# Substitutions in a nanobody against NADH-quinone oxidoreductase subunit C

The target was NADH-quinone oxidoreductase subunit C from an Armatimonadota bacterium.

Target sequence: MDVSETQAEKCVAVEKVRECFPEYFRDASTFRGEQTLVIAREGLLPVLQLLRDDPHLRFDFLADLTAVDFLPREPRFDIVYHLKSLSRNVRLRVKVGVPEEDAVIESAVALWPGAEWLEREVFDLFGICFRNHPDLRRILLPDEWEGHPLRKDFPMGKVAVSFTKTRAL

Starting nanobody, numbered sequentially along the chain: QVQLVESGGGLVQAGGSLRLSCGASGTSSIINYMGWYRQASGKQRELVASITDEGIITYADSVKGRFTISRDNAKNTVYLQMNSLKPEDTAVYYCKAAQFLRRDTNVYWGQGTQVTVSS

A model of the two together, with the target as the first chain:
Amino acid sequence: MDVSETQAEKCVAVEKVRECFPEYFRDASTFRGEQTLVIAREGLLPVLQLLRDDPHLRFDFLADLTAVDFLPREPRFDIVYHLKSLSRNVRLRVKVGVPEEDAVIESAVALWPGAEWLEREVFDLFGICFRNHPDLRRILLPDEWEGHPLRKDFPMGKVAVSFTKTRAL
Amino acid sequence: QVQLVESGGGLVQAGGSLRLSCGASGTSSIINYMGWYRQASGKQRELVASITDEGIITYADSVKGRFTISRDNAKNTVYLQMNSLKPEDTAVYYCKAAQFLRRDTNVYWGQGTQVTVSS
């Protein structure tokens, strides 16, 4: 099943990124018909703009933006962009590694306005900052909340104490 | 067919300034991406700054606050104002351009211009 789709999926988006921005290309893979492209953080915006605007690609829809904590891996975090070309009905996952000691990446809001809310969610839960975001502040957790609960090393005991004493009822 | 010509490189003392320019010729279409890259002796080429036709600007962390990229769309020209230059800024600076044309995306590089910052 999954083997039958491999060669066709490598063709268009991966080849364009390798041709136009080889300096930012890191890896490509296909699993169960879904293509994944791995790029360097420094090339995020040029590569994403190529994917959106190239006449054969036209990934005009940002369906989702998430993060994954791979502690103890270096780089610790992946930022994951789920792109779709609506006219071609094709999906693409773009992954970018982000190190813990410099957990910063450029905002994609200039390319897709829908990134604004998704980036705030990632910031809130993982503490990954998005440079040039128009309003980077907490959206799910209270402003007073300490830490980022989807980090693997988040201390769950402090949450339980704070929850049970003054704010429970 | 598109040709990029860099200018403005040279020798300058540390703390000084230079302005690079890169003009694109051989096209009437807008250049969608223009960027400055540099390559120091024995190192890999790295992005310095880029600007798109939509005004999206990216800087390398090592130059942020010191370098300013701008463009003149009427002339298809990109500029790099380099202030507070340091010896580690010494490199060959290359202009890169990309066009998203109806049939394909084309990428172009200039020949490079040397920037040397003496201590």
């Amino acid at each position: 099943m999954d083997v039958s789709e491999t060669q066709a999926e490598k063709c268009v988006a991966v080849e364009k990124v390798r041709e136009c921005f080889p300096e930012y290309f890191r890896d490509a893979s296909t699993f169960r018909g879904e293509q994944t492209l791995v790029i360097a953080r420094e090339g995020l915006l040029p590569v994403l703009q190529l994917l959106r605007d190239d006449p054969h690609l036209r990934f005009d829809f940002l369906a989702d933006l998430t993060a994954v904590d791979f502690l103890p891996r270096e780089p610790r975090f992946d930022i994951v962009y789920h792109l779709k070309s609506l006219s071609r009905n094709v999906r693409l996952r773009v992954k970018v590694g982000v190190p813990e000691e410099d957990a910063v990446i450029e905002s994609a809001v200039a390319l897709w306005p829908g990134a604004e809310w998704l980036e705030r969610e990632v910031f809130d839960l993982f503490g990954i900052c998005f440079r040039n975001h128009p309003d980077l502040r907490r959206i799910l957790l209270p402003d007073e909340w300490e830490g980022h609960p989807l980090r693997k090393d988040f201390p769950m005991g402090k949450v339980a104490v704070s929850f049970t004493k003054t704010r429970a009822l | 067919q598109v040709q990029l010509v860099e200018s403005g490189g040279g020798l300058v003392q540390a703390g000084g300034s230079l302005r690079l320019s890169c003009g694109a010729s051989g096209t009437s279409s807008i250049i969608n991406y223009m960027g400055w890259y540099r390559q120091a002796s024995g190192k890999q080429r790295e992005l310095v700054a880029s600007i798109t036709d939509e005004g999206i600007i990216t800087y390398a962390d090592s130059v942020k606050g010191r370098f300013t990229i701008s463009r003149d769309n009427a002339k298809n020209t990109v500029y790099l104002q380099m202030n507070s230059l340091k010896p580690e800024d010494t490199a060959v600076y290359y202009c890169k351009a990309a066009q998203f044309l109806r049939r394909d995306t084309n990428v172009y590089w200039g020949q490079g211009t040397q920037v040397t910052v003496s201590s």

All structures and effects on binding described here were computational predictions, not measurements.

## 1. Y33R/R103L

The predicted outcome of Y33R/R103L for engagement of the target was a large loss. In the starting design, which served as the reference, binder Y33 in CDR1 lay against target F21 and P46, and R103 in CDR3 hydrogen-bonded to target H56 through its backbone. The variant could not be placed reliably. Leucine can still offer a backbone bond, so I would suspect the charge brought onto a hydrophobic patch at 33, though the substitutions were not separated.

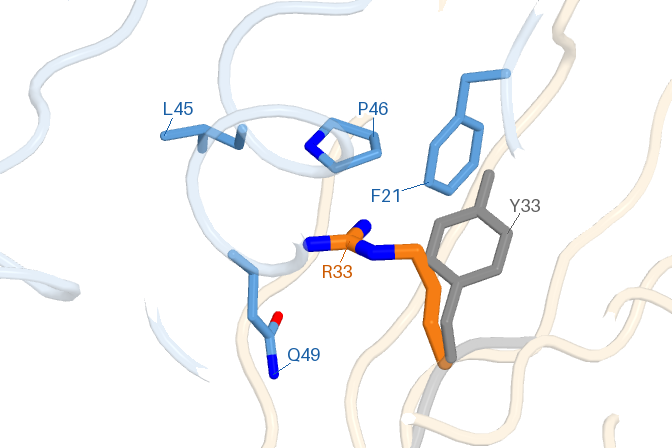
Y33R near target F21, L45, P46 and Q49, with the variant laid onto the earlier pose (old side chain gray, new one orange, target residues blue). Throughout, dashed lines are the polar contacts of just the one model drawn; the text follows the consensus of the predictions, so the two can differ.

## 2. K96R/T105I

With K96R/T105I, the binder was predicted to bind much less readily. Both positions are in CDR3. K96 had formed a salt bridge with target E23, hydrogen-bonded to the backbone of C20 and rested on F21. T105 had touched target C20 and L50 while hydrogen-bonding to D54. No dependable complex emerged. Arginine keeps the charge but changes its shape and reach, and isoleucine has no hydroxyl, so either could have been responsible.

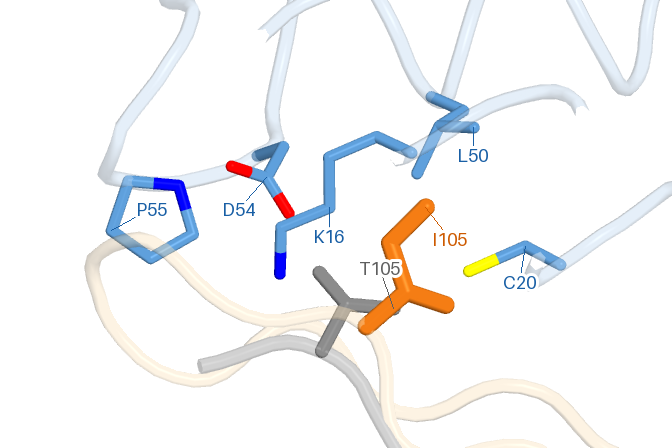
T105I near target K16, C20, L50, D54 and P55, with the variant laid onto the earlier pose.

## 3. D53R/L101K

Swapping in D53R/L101K left a weaker predicted binder. The binder's D53, in CDR2, had only grazed target Q49, and arginine found no consistent partner. In CDR3, leucine and lysine at 101 both just brushed target P55. The added positive charge gained no contact, but such marginal interactions do not explain the loss.

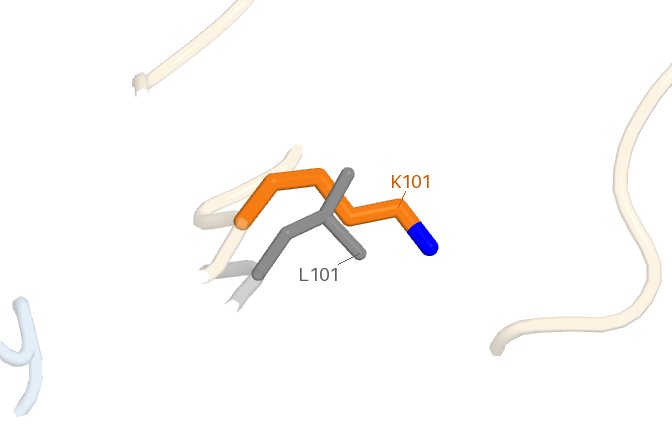
L101K, with no target residue close enough to be drawn.

## 4. F100A/D104T

After F100A/D104T, computed binding was sharply reduced. The ring of binder F100 had covered target Q49, L50 and D53. Its CDR3 neighbour D104 had paired with target K16, while also sitting near the like charge of target D54. With both the ring and the carboxylate removed, the binding mode became uncertain, and I could not apportion the loss between them.

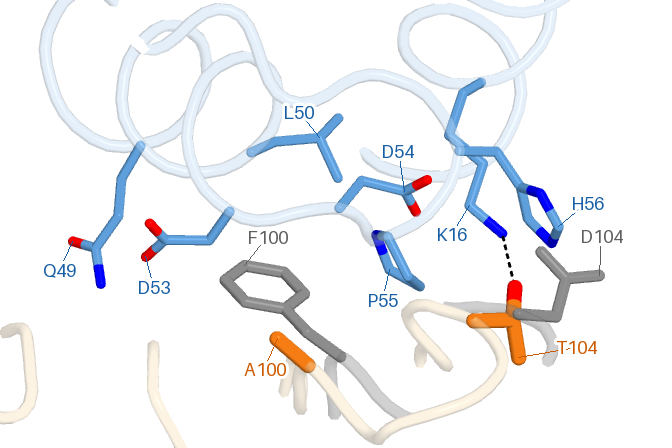
F100A and D104T with target K16, Q49, L50, D53, D54, P55 and H56.

## 5. K96Y/D104Q

For target engagement, the predicted result of K96Y/D104Q was a large loss. The pair neutralized the binder's side of two salt bridges, K96 to target E23 and D104 to target K16, and gave no trustworthy complex. Tyrosine and glutamine can both hydrogen-bond, so the result suggested that polarity alone was insufficient at one or both sites.

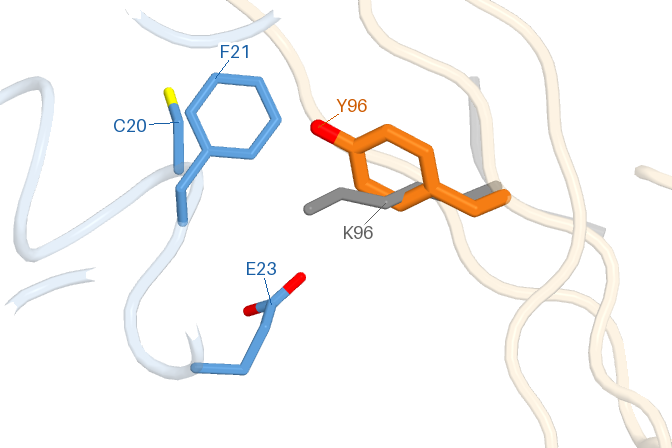
K96Y with target C20, F21 and E23.

## 6. D53F/L101I

Carrying D53F/L101I, the binder was expected to bind far less readily. Binder D53 and L101 had made only glancing contact with target Q49 and P55, respectively, yet the variant had no well-defined position on the target. The old contacts do not account for this. A bulky ring or a β-branched side chain may have disturbed the loops themselves.

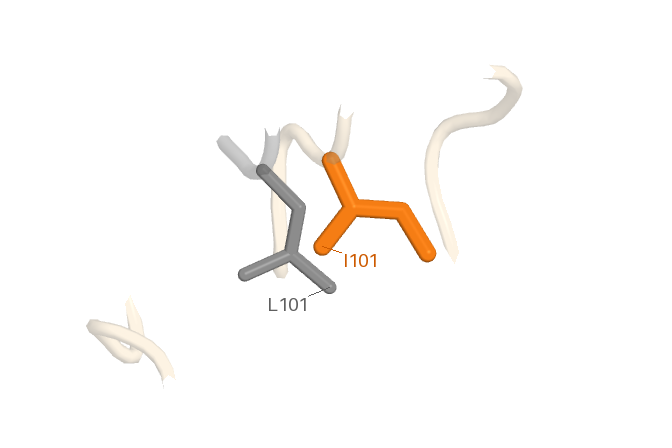
L101I, with no target residue near enough to show.

## 7. R103D

Introducing R103D left a binder predicted to be about as good as the reference. Aspartate made the same backbone hydrogen bond to target H56 as arginine had. Tolerance of a full charge reversal suggested that this position worked mainly through its main chain. The starting design remained the reference.

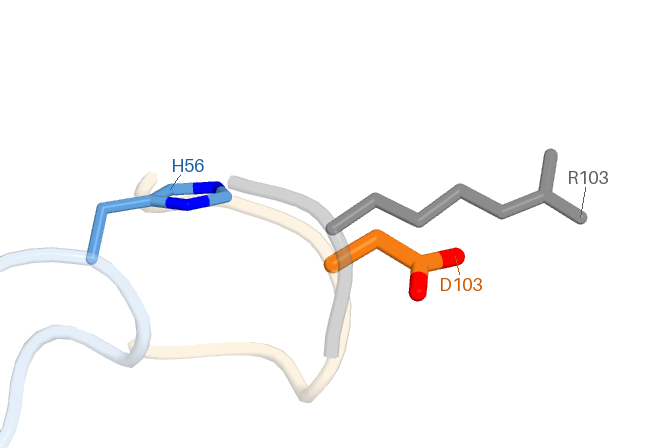
R103D beside target H56.

## 8. V107I

Predicted binding after V107I was improved. Valine at this CDR3 position had leaned on target C20, and isoleucine kept the same partner. It adds one carbon while preserving the β-branch, which probably gave a closer fit against the helix. This design became the reference.

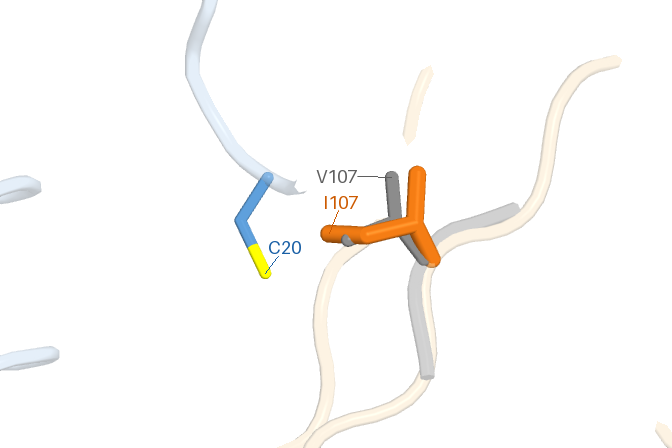
V107I beside target C20.

## 9. E54L/R103D

The computed outcome of E54L/R103D for target engagement was an improvement. Binder E54 in CDR2 gave up its salt bridge to target R52, and leucine settled against target Q49 instead. D103 preserved the backbone bond to target H56.

Because R103D alone had been neutral, E54L was the likelier source of the gain. An exposed salt bridge is often worth little once desolvation is paid for, and in the starting design this glutamate had also sat near the negative charge of target D53. Both substitutions joined V107I in the new reference.

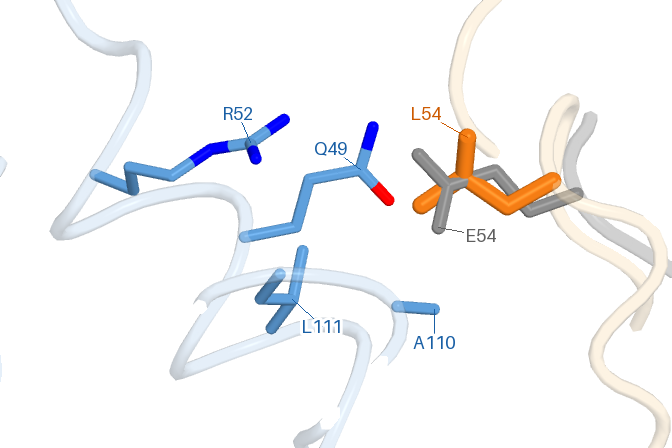
E54L with target Q49, R52, A110 and L111.

## 10. T58D/I107L

With T58D/I107L, the binder was predicted to bind much less readily. Binder T58 in CDR2 had rested against target E42, whereas aspartate lay against L45 and close to the like charge of target E106. L107 still touched target C20.

The wider interface also shifted. Binder L47, T52 and I56 gained contacts, but binder D53 and F100 lost target Q49, and T105 lost target L50. An acid among acidic residues was a plausible cause, although the change of branching at 107 may have contributed.

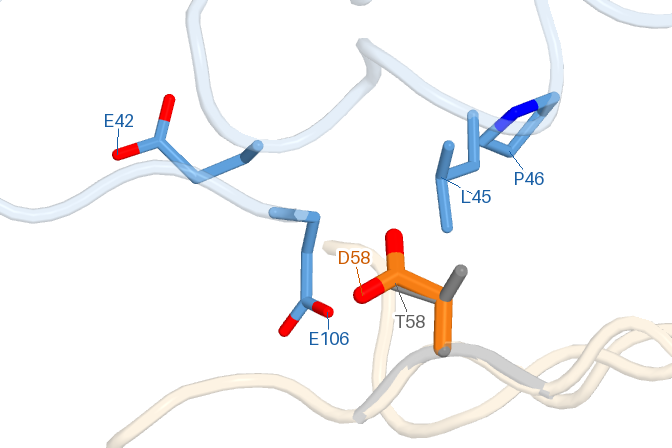
T58D with target E42, L45, P46 and E106, the old binder laid onto the new pose.

## 11. T58V

Swapping in T58V gave a weaker predicted binder. Valine is nearly the same shape as threonine, with a methyl in place of the hydroxyl, and its contact moved from target E42 to L45. No hydrogen bond to the target had been seen for T58, but I inferred that a small, neutral, polar side chain suited this acidic edge better.

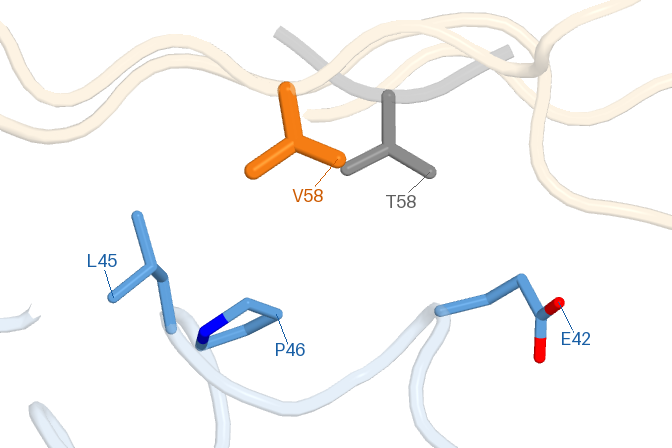
T58V with target E42, L45 and P46.

## 12. Y33F/D103R

Following Y33F/D103R, modelled binding was reduced. Phenylalanine kept the ring contacts with target F21 and P46 but lost the hydrogen bond that binder Y33 made to target Y24 in the reference. R103 retained the backbone bond to target H56. New contacts from binder T52 to target Q49 and binder I56 to target L111 did not compensate. Since arginine and aspartate had been interchangeable at 103, the missing hydroxyl was the more probable cause.

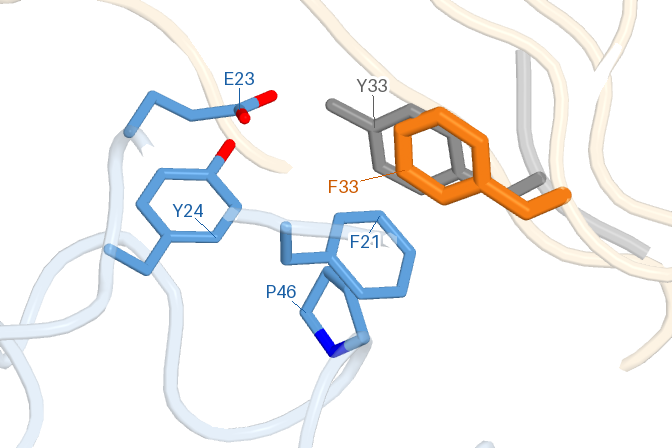
Y33F with target F21, E23, Y24 and P46.

## 13. S50F/K96F

The predicted consequence of S50F/K96F for engagement was a large loss. Binder S50 in CDR2 had only skimmed target Y24, while K96 had engaged target C20, F21 and E23. No convincing complex was obtained. Phenylalanine at 96 can supply neither the salt bridge nor the hydrogen bond, and a ring at 50 may have been too bulky. Like the earlier replacements of K96, this one had a companion, so its own cost remained uncertain.

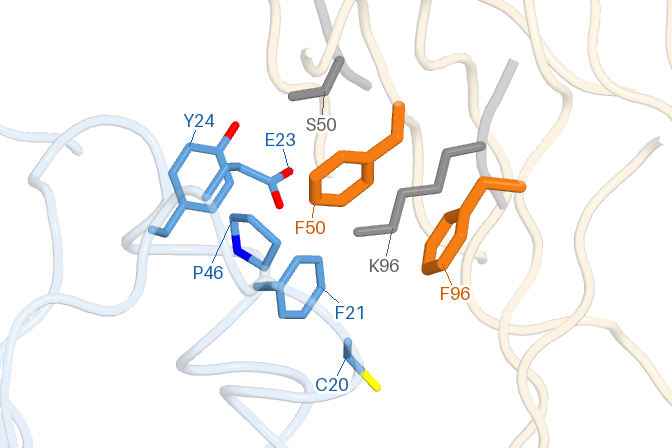
S50F and K96F with target C20, F21, E23, Y24 and P46.

## 14. D53N/T105S

Bearing D53N/T105S, the binder was expected to bind far less readily. Both hydrogen bonds survived: N53 bonded to target Q49 as binder D53 did in the reference, and S105 bonded to target D54. Serine, however, lost threonine's nonpolar contacts with target C20 and L50.

Binder T52 and I56 picked up contacts, while T58 came away from target E42 and F100 from target Q49. The threonine methyl may have helped seat CDR3, but the asparagine could not be excluded as a cause.

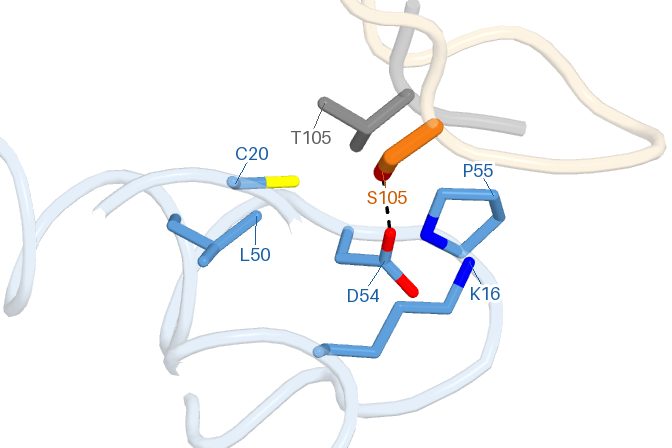
T105S with target K16, C20, L50, D54 and P55.

## 15. T58Y/I107W

Introducing T58Y/I107W left a weaker predicted binder. Y58 stayed against target E42, and W107 reached target E19 as well as C20. Meanwhile binder T105 lost its contact with target C20, and framework K64 came near the like charge of target R131. One or both large rings may have nudged the binder out of its preferred seating.

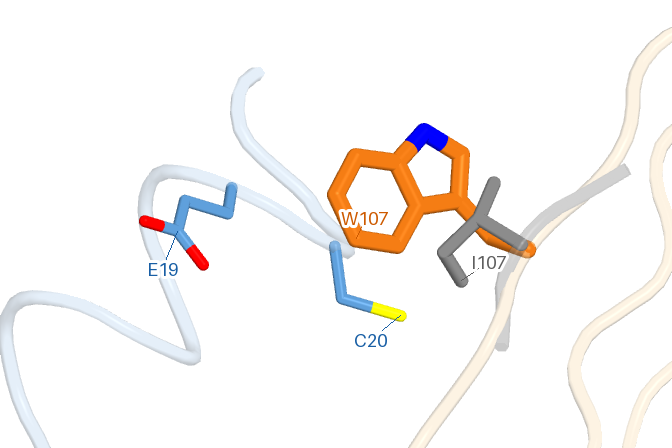
I107W with target E19 and C20.

## 16. D53T/A98I

After D53T/A98I, computed binding was essentially unchanged. Binder A98 in CDR3 had hardly reached target F21, whereas isoleucine lay against both C20 and F21, and I107 gained target E19. On the other hand, T53 lost the hydrogen bond to target Q49, T58 left target E42, and T105 lost target C20 and L50. Gains and losses may have cancelled, and neither substitution was kept.

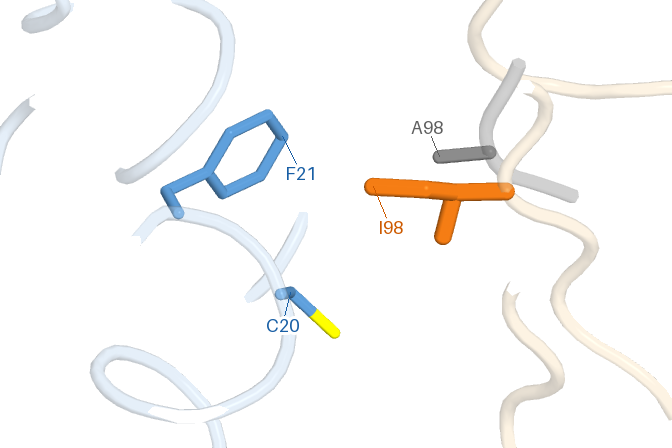
A98I with target C20 and F21.

## 17. F100K/I107W

The modelled outcome of F100K/I107W for engagement was a large loss. Binder F100 had covered target Q49, L50 and D53, and I107 had rested on target C20. The variant's placement was unreliable. W107 had still allowed a defined complex in design 15, which pointed toward position 100. Lysine might in principle pair with target D53, but it lacks the ring's broad nonpolar face.

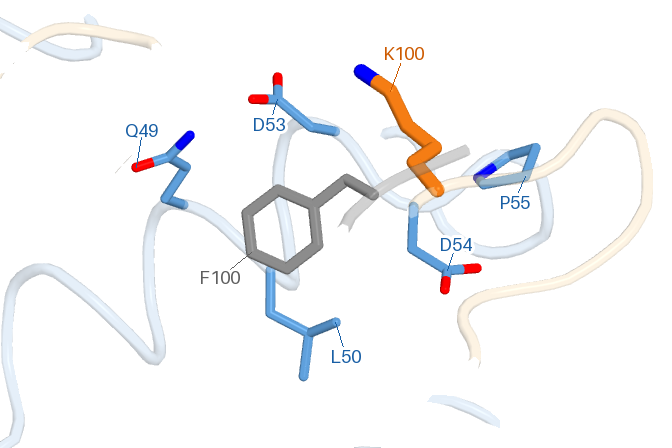
F100K with target Q49, L50, D53, D54 and P55.

## 18. I56F/A98L

With I56F/A98L, the binder was predicted to bind more readily. In CDR2, I56 had touched target L45 and E106, while phenylalanine lay across the more uniformly hydrophobic L45, A110 and L111. L98 reached target C20 and F21, filling space that alanine had left open. Binder T52 gained a hydrogen bond to target Q49, and I107 gained contact with target E19.

As in design 16, T58 left target E42 and T105 lost target C20 and L50, so those contacts were apparently dispensable with a larger residue at 98. Both substitutions plausibly improved hydrophobic packing, but neither was tested alone. Both were kept.

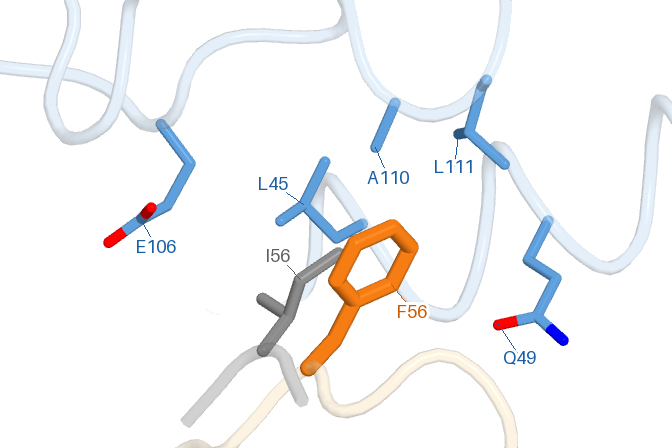
I56F with target L45, Q49, E106, A110 and L111.

## The final design

The best design overall carried E54L/I56F/A98L/R103D/V107I. Its interface was confidently modelled, and its predicted binding was far better than that of the starting nanobody.

Final sequence: QVQLVESGGGLVQAGGSLRLSCGASGTSSIINYMGWYRQASGKQRELVASITDLGFITYADSVKGRFTISRDNAKNTVYLQMNSLKPEDTAVYYCKALQFLRDDTNIYWGQGTQVTVSS

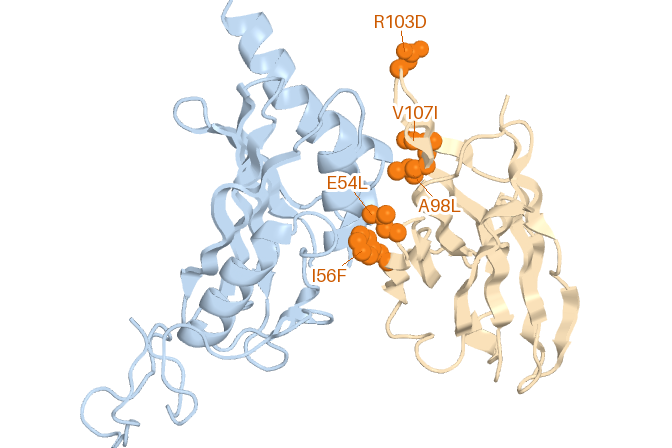
The whole final complex, with the target pale blue, the binder pale orange and side chains that differ from the start as orange spheres.

## What this target wants from a binder

The predictions favored fuller hydrophobic coverage with the central polar contacts preserved. Around target C20 and F21, this meant medium-sized aliphatic side chains, binder L98 and I107, together with Y33 over target F21 and P46. Binder F100 covered target Q49, L50 and D53, L54 lay on Q49, and F56 occupied the patch formed by target L45, A110 and L111.

The favored polar partners were binder K96 and framework Y37 for target E23, D104 for target K16, T105 for target D54, and T52 and D53 for target Q49. Position 103 bonded to target H56 through its backbone and accepted either charge. The salt bridge to target R52 was expendable.

The predictions argued against replacing binder Y33, K96, F100, D104 or T105, although all of that evidence came from paired substitutions. Threonine was preferred at 58, where even valine cost predicted binding. Designs with an acid or a ring at 58, leucine or tryptophan at 107, or large side chains at 50 or 53 also fared worse, so added bulk or hydrophobicity was favored only where the target had a surface to receive it.